# Fitting a nanobody to a DUF2141 domain protein

How can one binder satisfy a surface that mixes aromatic rings, aliphatic loops and charges? The target, a DUF2141 domain-containing protein from Thalassotalea, posed this problem to a nanobody: nonpolar groups favor burial, while polar groups need partners to replace the water they lose. All structures and binding outcomes here were computed, and none came from an experiment.

Target: MKIKLTIATTLLTLSANVFSHSLQLEIREVKSNQGKILAQLFKGESNYQANKPMMAQQSMAKEGTLILTFSNLENGEYAIRYFHDENSDNQLATNLIGIPTEGYGYSNNAKGNFGPAKYQDMKVSIVDSDVITHSTVIY

Starting nanobody: EVQLVESGGGLVQAGGSLRLFCAASGFISDFSPSAWLRQAPGKRREWVALIRPFDITNYADSVKDRFTISRDNAKNTVSLQMNSLKPEDTAIYFCARVLSPTKVLWGQGTQVTVSS

Backbone model:
């Protein structure tokens, strides 16, 4: 009785596994439920300086604390800027009288000094883990 | 203190076009809304166009699809492209920046006259 053992060499192609992580922005001291929070995520300083966001998120505004989540992020440096668009649900903007100041902020609770916040103050690093950053809205 | 200066006004025939410019003398945050307003003789000042953060724009119904507000960050200017002009667009046009609930910077205005 002859047993032929055919050894099939299986070429295992290794797909690069992309570890995806999340970055949460906790936005504190939102002053009203009016309108929306709009946020832009930048990957790296050059994209921030060029005003080239990687992705955007929005949420209906909620007085107090609001969390925005950016998902499917690789390891790297990121920066977020956002504003409170209070006028999207309000007809008062049509005559400028009583236009609310647009609330705004940056990741890592960065502040501008007579200008936009600097990337180095905003940056958040993802290194093999999910990250939470915070910001208190400036009105 | 930052000042706003309008330019580009003038006399134009109905159906024509003009472009207005608003230059700021210093830095104003991209988060401060910029607006164009106008005041016709004997009328209240009315809102025309608004540009907000992330270049979100809004227009009065009377100018929608004819006027375009835009921003040039490199030149620190906001502009208003006005197409298909009508005699009822005749007004003094003002640039404004909203800095706080109690502070609006105004330009001195530029006259636009649309003849029939």
């Amino acid at each position: 009785m002859k047993i032929k053992l055919t050894i099939a060499t299986t070429l295992l192609t290794l797909s690069a596994n992309v570890f995806s992580h999340s970055l949460q922005l906790e936005i504190r001291e939102v002053k009203s439920n009016q309108g929306k929070i709009l946020a832009q995520l930048f990957k790296g300083e050059s994209n921030y300086q060029a005003n080239k966001p990687m992705m955007a998120q929005q949420s209906m505004a909620k007085e107090g604390t609001l969390i925005l989540t950016f998902s499917n992020l690789e390891n790297g440096e990121y920066a977020i800027r956002y504003f409170h668009d209070e006028n999207s649900d309000n007809q008062l903007a049509t005559n400028l009288i009583g236009i609310p100041t647009e609330g705004y902020g940056y990741s890592n609770n960065a502040k501008g000094n007579f200008g936009p916040a600097k990337y180095q103050d905003m940056k958040v690093s993802i290194v093999d883990s999910d990250v939470i950053t915070h910001s208190t809205v400036i009105y | 203190e930052v000042q706003l200066v309008e330019s580009g006004g003038g006399l134009v025939q109905a159906g024509g076009s003009l472009r207005l410019f608003c230059a700021a003398s210093g830095f104003i945050s991209d988060f401060s809304p910029s607006a164009w307003l106008r005041q016709a003789p004997g009328k209240r000042r009315e809102w025309v166009a608004l540009i907000r953060p992330f270049d979100i724009t809004n227009y009065a119904d009377s100018v929608k699809d004819r006027f375009t507000i835009s921003r040039d960050n490199a030149k620190n200017t906001v502009s208003l492209q006005m197409n298909s002009l009508k005699p009822e667009d005749t007004a003094i046009y003002f640039c404004a920046r909203v800095l706080s609930p109690t502070k609006v910077l105004w330009g001195q205005g530029t006259q636009v006259t649309v003849s029939s």

Numbering runs sequentially along each chain rather than by an antibody scheme. Every change was made to the binder, and each mutant was compared with the template, the best design so far.

## 1. F27G and S100Y

The binder's F27, in CDR1, rested on target F114, G115 and P116, while its S100, in CDR3, grazed target T101. Together the changes were predicted to be neutral, and the template stayed. Both new residues made only glancing contacts, but the pose shifted, and new salt bridges to target R81 and E102 may have offset the lost ring.

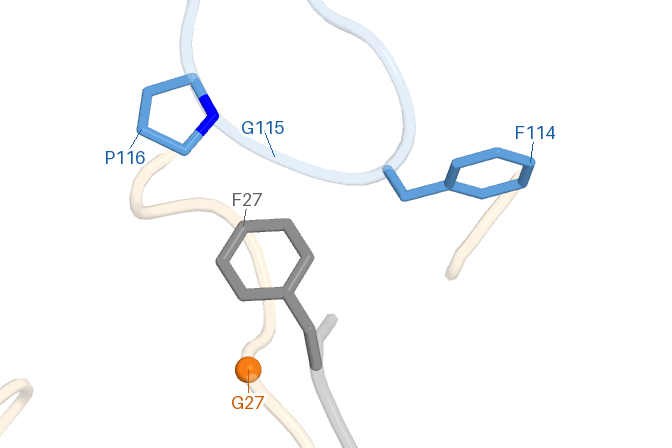
F27G beside target F114, G115 and P116, with the old side chain gray, the new one orange and target residues blue. Here and below, any dashes link polar atoms that lie close in one sampled model; the description keeps to bonds found in a majority of the models.

## 2. F31M and V98N

In CDR1, F31 lay against target R81, F83, Y104 and Y106; in CDR3, V98 touched target L96. This mutant was predicted to boost binding and became the template. In a shifted pose, methionine met target Y82, F83 and Y104, while asparagine hydrogen-bonded to the backbone of target I99 and P100. A flexible chain among rings and an amide beside backbone could each have helped.

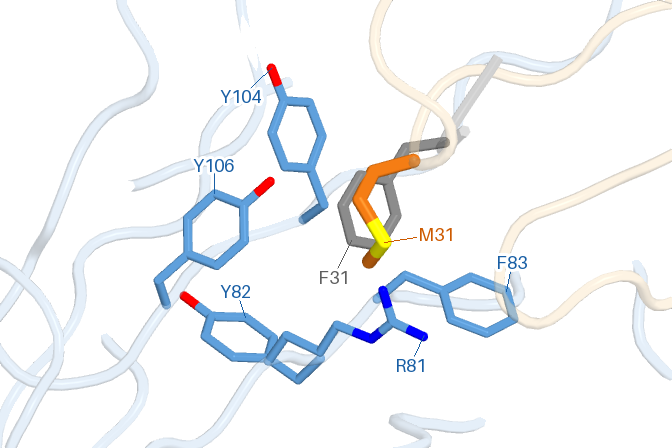
F31M with target R81, Y82, F83, Y104 and Y106.

## 3. A35K

A35, in CDR1, sat against target I99. Lysine here was expected neither to help nor to hurt, and was not kept. It hydrogen-bonded to the backbone of target L92, N95 and G98, but the binder's N98 lost its bond to target P100, suggesting an even trade.

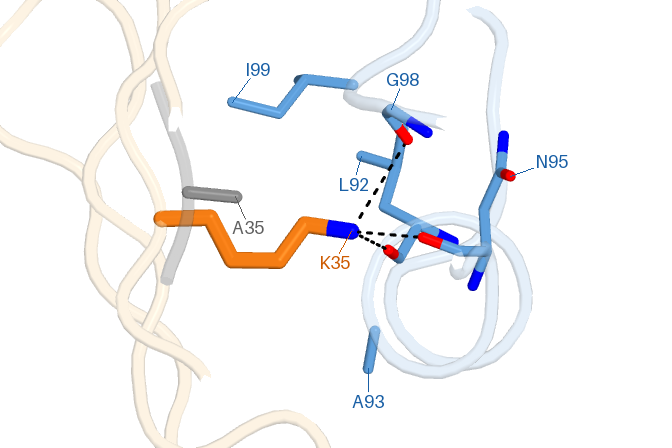
A35K with target L92, N95, G98 and I99.

## 4. P33A

The ring of CDR1's P33 contacted target I99 and E102. The predicted effect of alanine was neutral, so proline stayed. Alanine only brushed target I99 and P100, implying that the ring's packing contributed little.

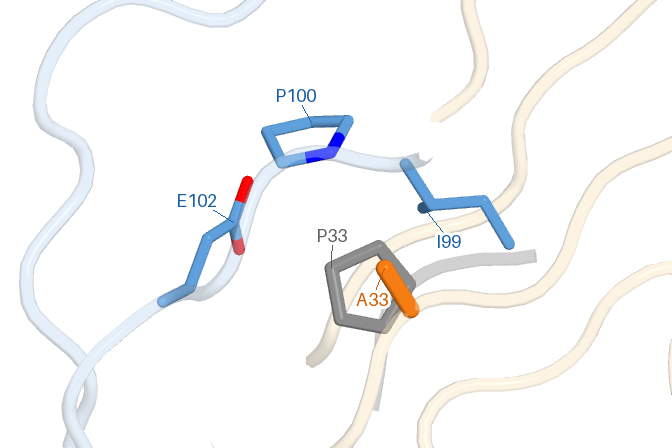
P33A with target I99, P100 and E102.

## 5. A35R and R52P

A35 touched target I99, and R52, in CDR2, formed salt bridges with target D85 and E102. The pair was predicted to be severely deleterious and was discarded. No reliable pose emerged, leaving no contacts to interpret. Proline removed a charge and may have distorted CDR2, though crowding by the new arginine was also possible.

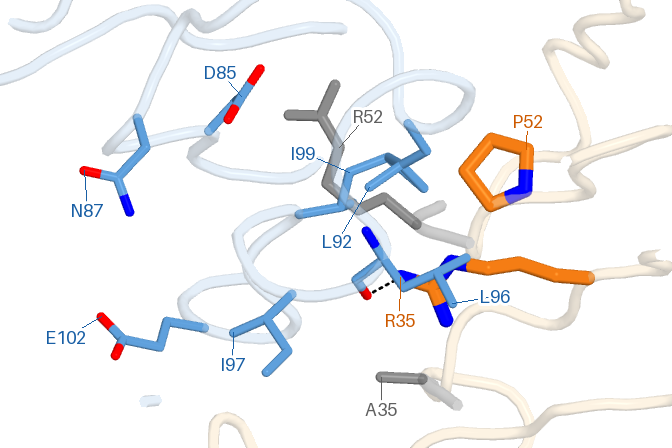
R52P and A35R with target D85, L92, I99 and E102.

## 6. M31N and N58E

M31 nestled against target Y82, F83 and Y104, and N58, in CDR2, touched target L92. These changes were expected to hurt binding and were dropped. The pose moved, asparagine retained only Y104 of those partners, and glutamate found no stable contact. Lost nonpolar packing at either position could have been responsible.

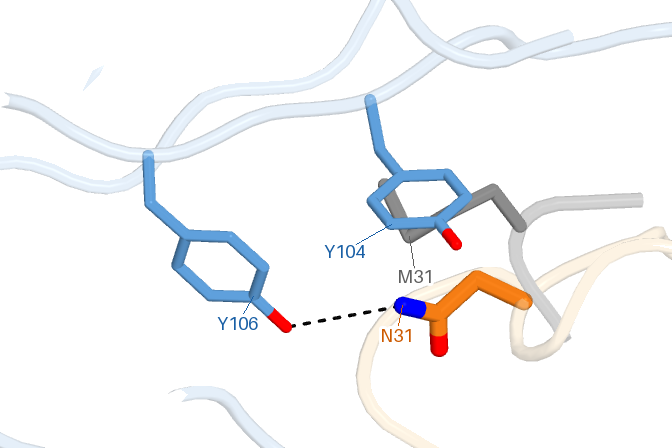
M31N with target Y104 and Y106, the old binder overlaid on the new pose.

## 7. R97P and S100P

In CDR3, R97 and S100 only skimmed target I99 and T101, respectively. Two prolines were predicted to leave binding about the same, and neither was retained. The first made no lasting contact, while the second settled against target T101. That gain perhaps balanced the binder's N98 losing contacts with target I99 and P100.

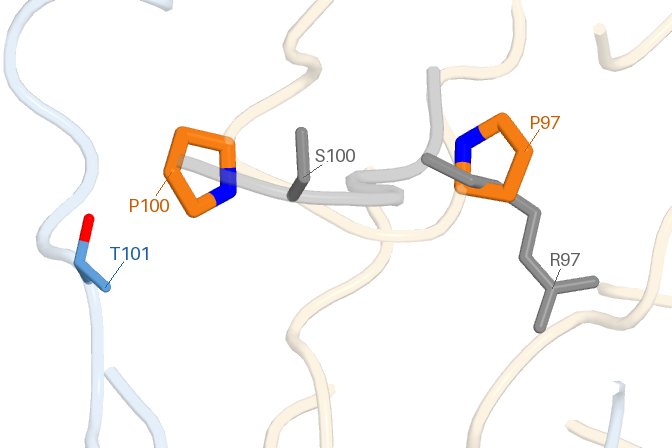
S100P and R97P with target T101, the old binder overlaid on the new pose.

## 8. R52K and P101R

R52 paired with target D85 and E102, while P101, in CDR3, leaned on target T101 and Y139. The mutant was predicted to be beneficial, and both changes entered the template. Lysine kept the D85 salt bridge and hydrogen-bonded to target N87. Arginine gained a salt bridge with target E86 and a backbone-to-backbone hydrogen bond with target Y139. Giving each neighboring acid its own cation plausibly helped, although neither change was tested alone.

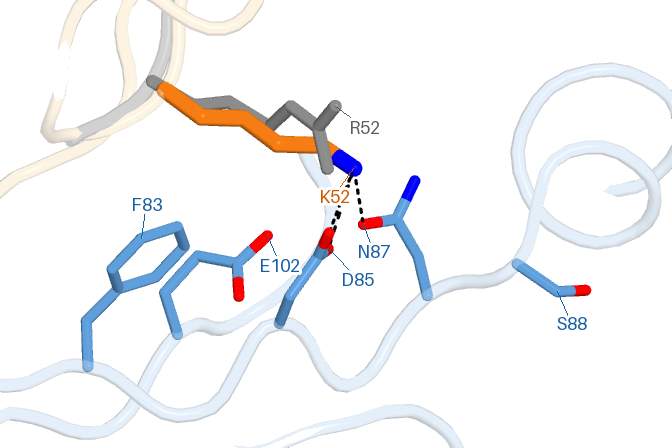
R52K with target D85, N87 and E102.

## 9. S32R

The binder's S32, in CDR1, had no consistent contact with the target. Arginine was predicted to boost binding and was carried forward. It lay against target Y104 and hydrogen-bonded to the backbone of target E102 and Y139. Its long, donor-rich side chain apparently reached groups that serine could not, outweighing a lost bond between binder K52 and target N87.

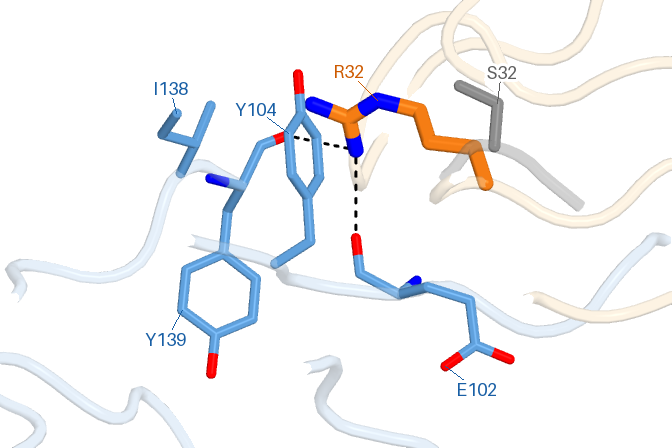
S32R with target E102, Y104 and Y139.

## 10. S29W and R101E

CDR1's S29 grazed target Y104 and Y106, while R101 paired with target E86 and contacted target T101 and Y139. Binding was predicted to diminish, so the template stood. Tryptophan found no steady partner. Glutamate formed a salt bridge with target K31 instead, and the backbone bond to Y139 disappeared. A negative charge near E86 may have been unfavorable, but the exposed tryptophan could also have cost something.

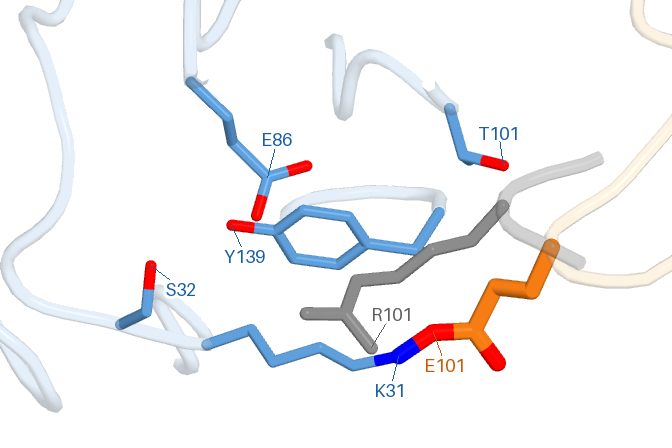
R101E with target K31, E86, T101 and Y139.

## 11. I56F and N98G

I56, in CDR2, touched target F83; N98 touched target I99 and hydrogen-bonded to the backbone of target P100. This combination was predicted to be neutral and was set aside. Phenylalanine reached target L38 as well as F83, while glycine lost the hydrogen bond. Extra packing may have compensated for the missing amide.

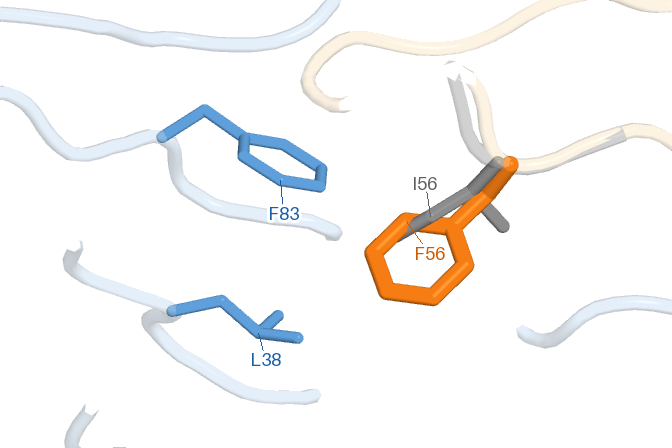
I56F with target L38 and F83.

## 12. P33A

P33 still contacted target I99 and E102, but the template now carried R32, K52 and R101. In this setting alanine was expected to help, and it was adopted. Its backbone hydrogen-bonded to target E102, which also gained a salt bridge from binder R32 and a hydrogen bond from binder N98. Unlike proline, alanine has a backbone NH to donate. Its benefit probably depended on the neighboring arginine, absent from mutant 4.

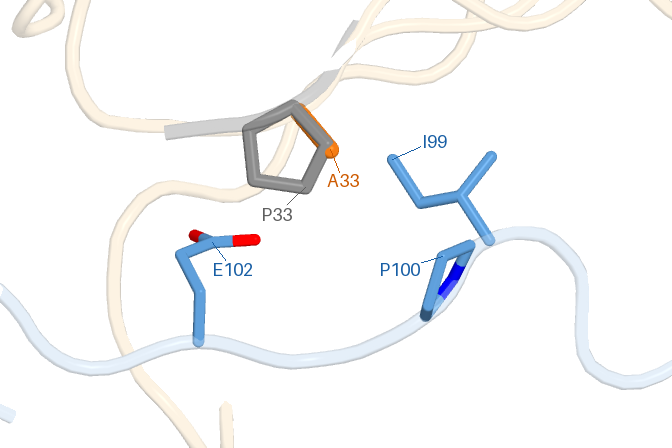
P33A with target I99, P100 and E102.

## 13. G26D and A35K

In CDR1, G26 made no steady contact and A35 still touched target I99. The prediction was for essentially unchanged binding, and the template remained. Aspartate found no partner, while lysine kept I99 and hydrogen-bonded to the backbone of target G98. As in mutant 3, such bonding perhaps only repaid the cost of desolvating a charge.

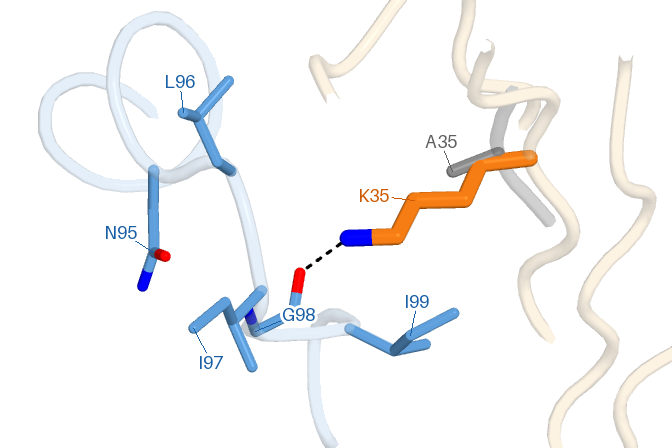
A35K with target L96, G98 and I99.

## 14. M31W

M31 now lay against target R81, Y82 and Y104. Tryptophan was predicted to diminish binding sharply and was rejected. It reached target F83 and hydrogen-bonded to target Y106, but lost Y82, while binder R32 lost its packing on target Y104. Despite its added contacts, the rigid ring system probably fitted poorly.

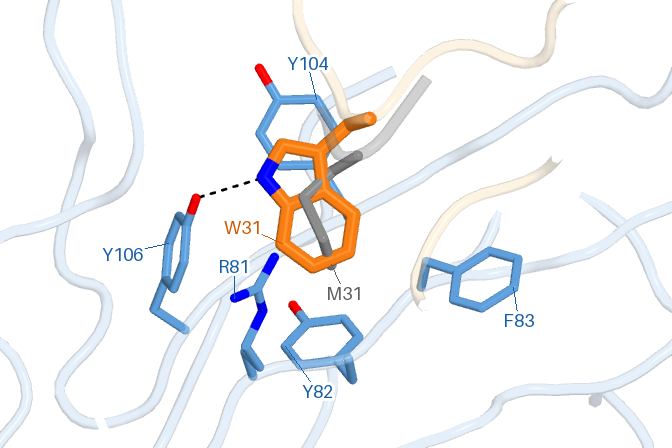
M31W with target R81, Y82, F83, Y104 and Y106.

## 15. M31F

This change restored the starting phenylalanine where M31 touched target R81, Y82 and Y104. It was expected to hurt binding greatly, so methionine stayed. Like tryptophan, the ring contacted target Y106 and missed Y82. That modest difference did not explain so large a penalty, but both results suggested a need for a slender, flexible side chain.

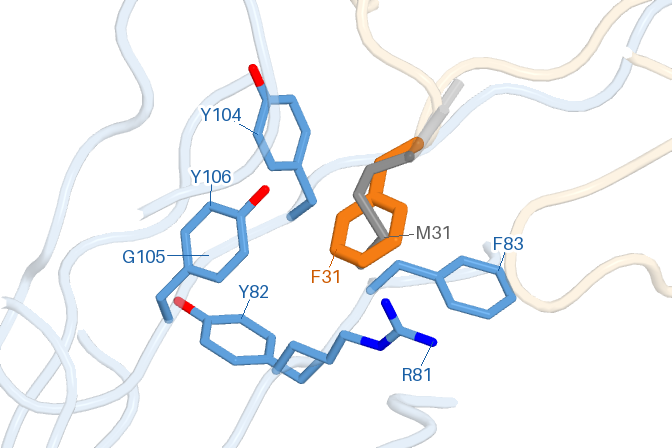
M31F with target R81, Y82, Y104 and Y106.

## 16. S34T and P53G

S34, in CDR1, brushed target I99, and P53, in CDR2, rested on target F83. The changes were predicted to be deleterious and were not kept. Threonine made no stable contact, glycine scarcely reached F83, and binder R32 lost its salt bridge to target E102. Glycine may have loosened CDR2, or threonine may have disturbed CDR1.

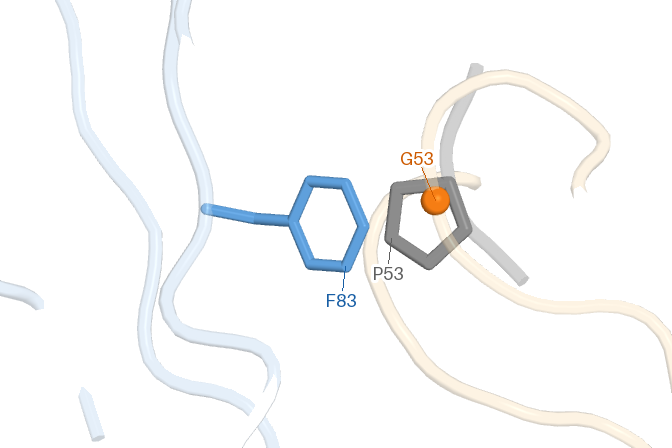
P53G with target F83.

## What this target wants from a binder

The best design was mutant 12, carrying F31M, S32R, P33A, R52K, V98N and P101R. It was predicted to bind far better than the starting nanobody, with a confidently modelled interface.

Final nanobody: EVQLVESGGGLVQAGGSLRLFCAASGFISDMRASAWLRQAPGKRREWVALIKPFDITNYADSVKDRFTISRDNAKNTVSLQMNSLKPEDTAIYFCARNLSRTKVLWGQGTQVTVSS

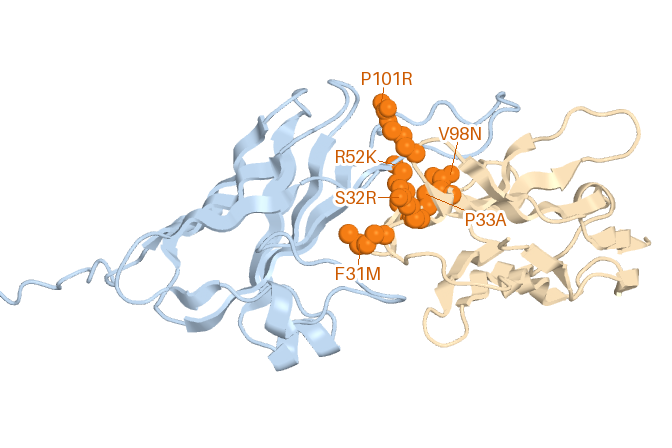
The final complex, with the target pale blue, the binder pale orange and side chains that differ from the start as orange spheres.

The predictions favored nonpolar cover for the target's strands. Binder F54, never varied, spanned target L38 to Q40 and R81 to F83, while binder P53 and I56 also met F83. Binder position 31 preferred flexible methionine to either aromatic tested. On the target's loops, binder W47 and L50 covered L92, and binder F27 covered F114 and G115.

They also favored cations and hydrogen-bond donors facing the target's acids: binder K52 at D85, binder R101 at E86, and binder R32 at E102, supported by the binder's A33 backbone and N98 amide.

The clearest thing to avoid was a large aromatic at binder position 31. M31N, R52P, P53G and R101E were also suspect, though each was tested only alongside another change.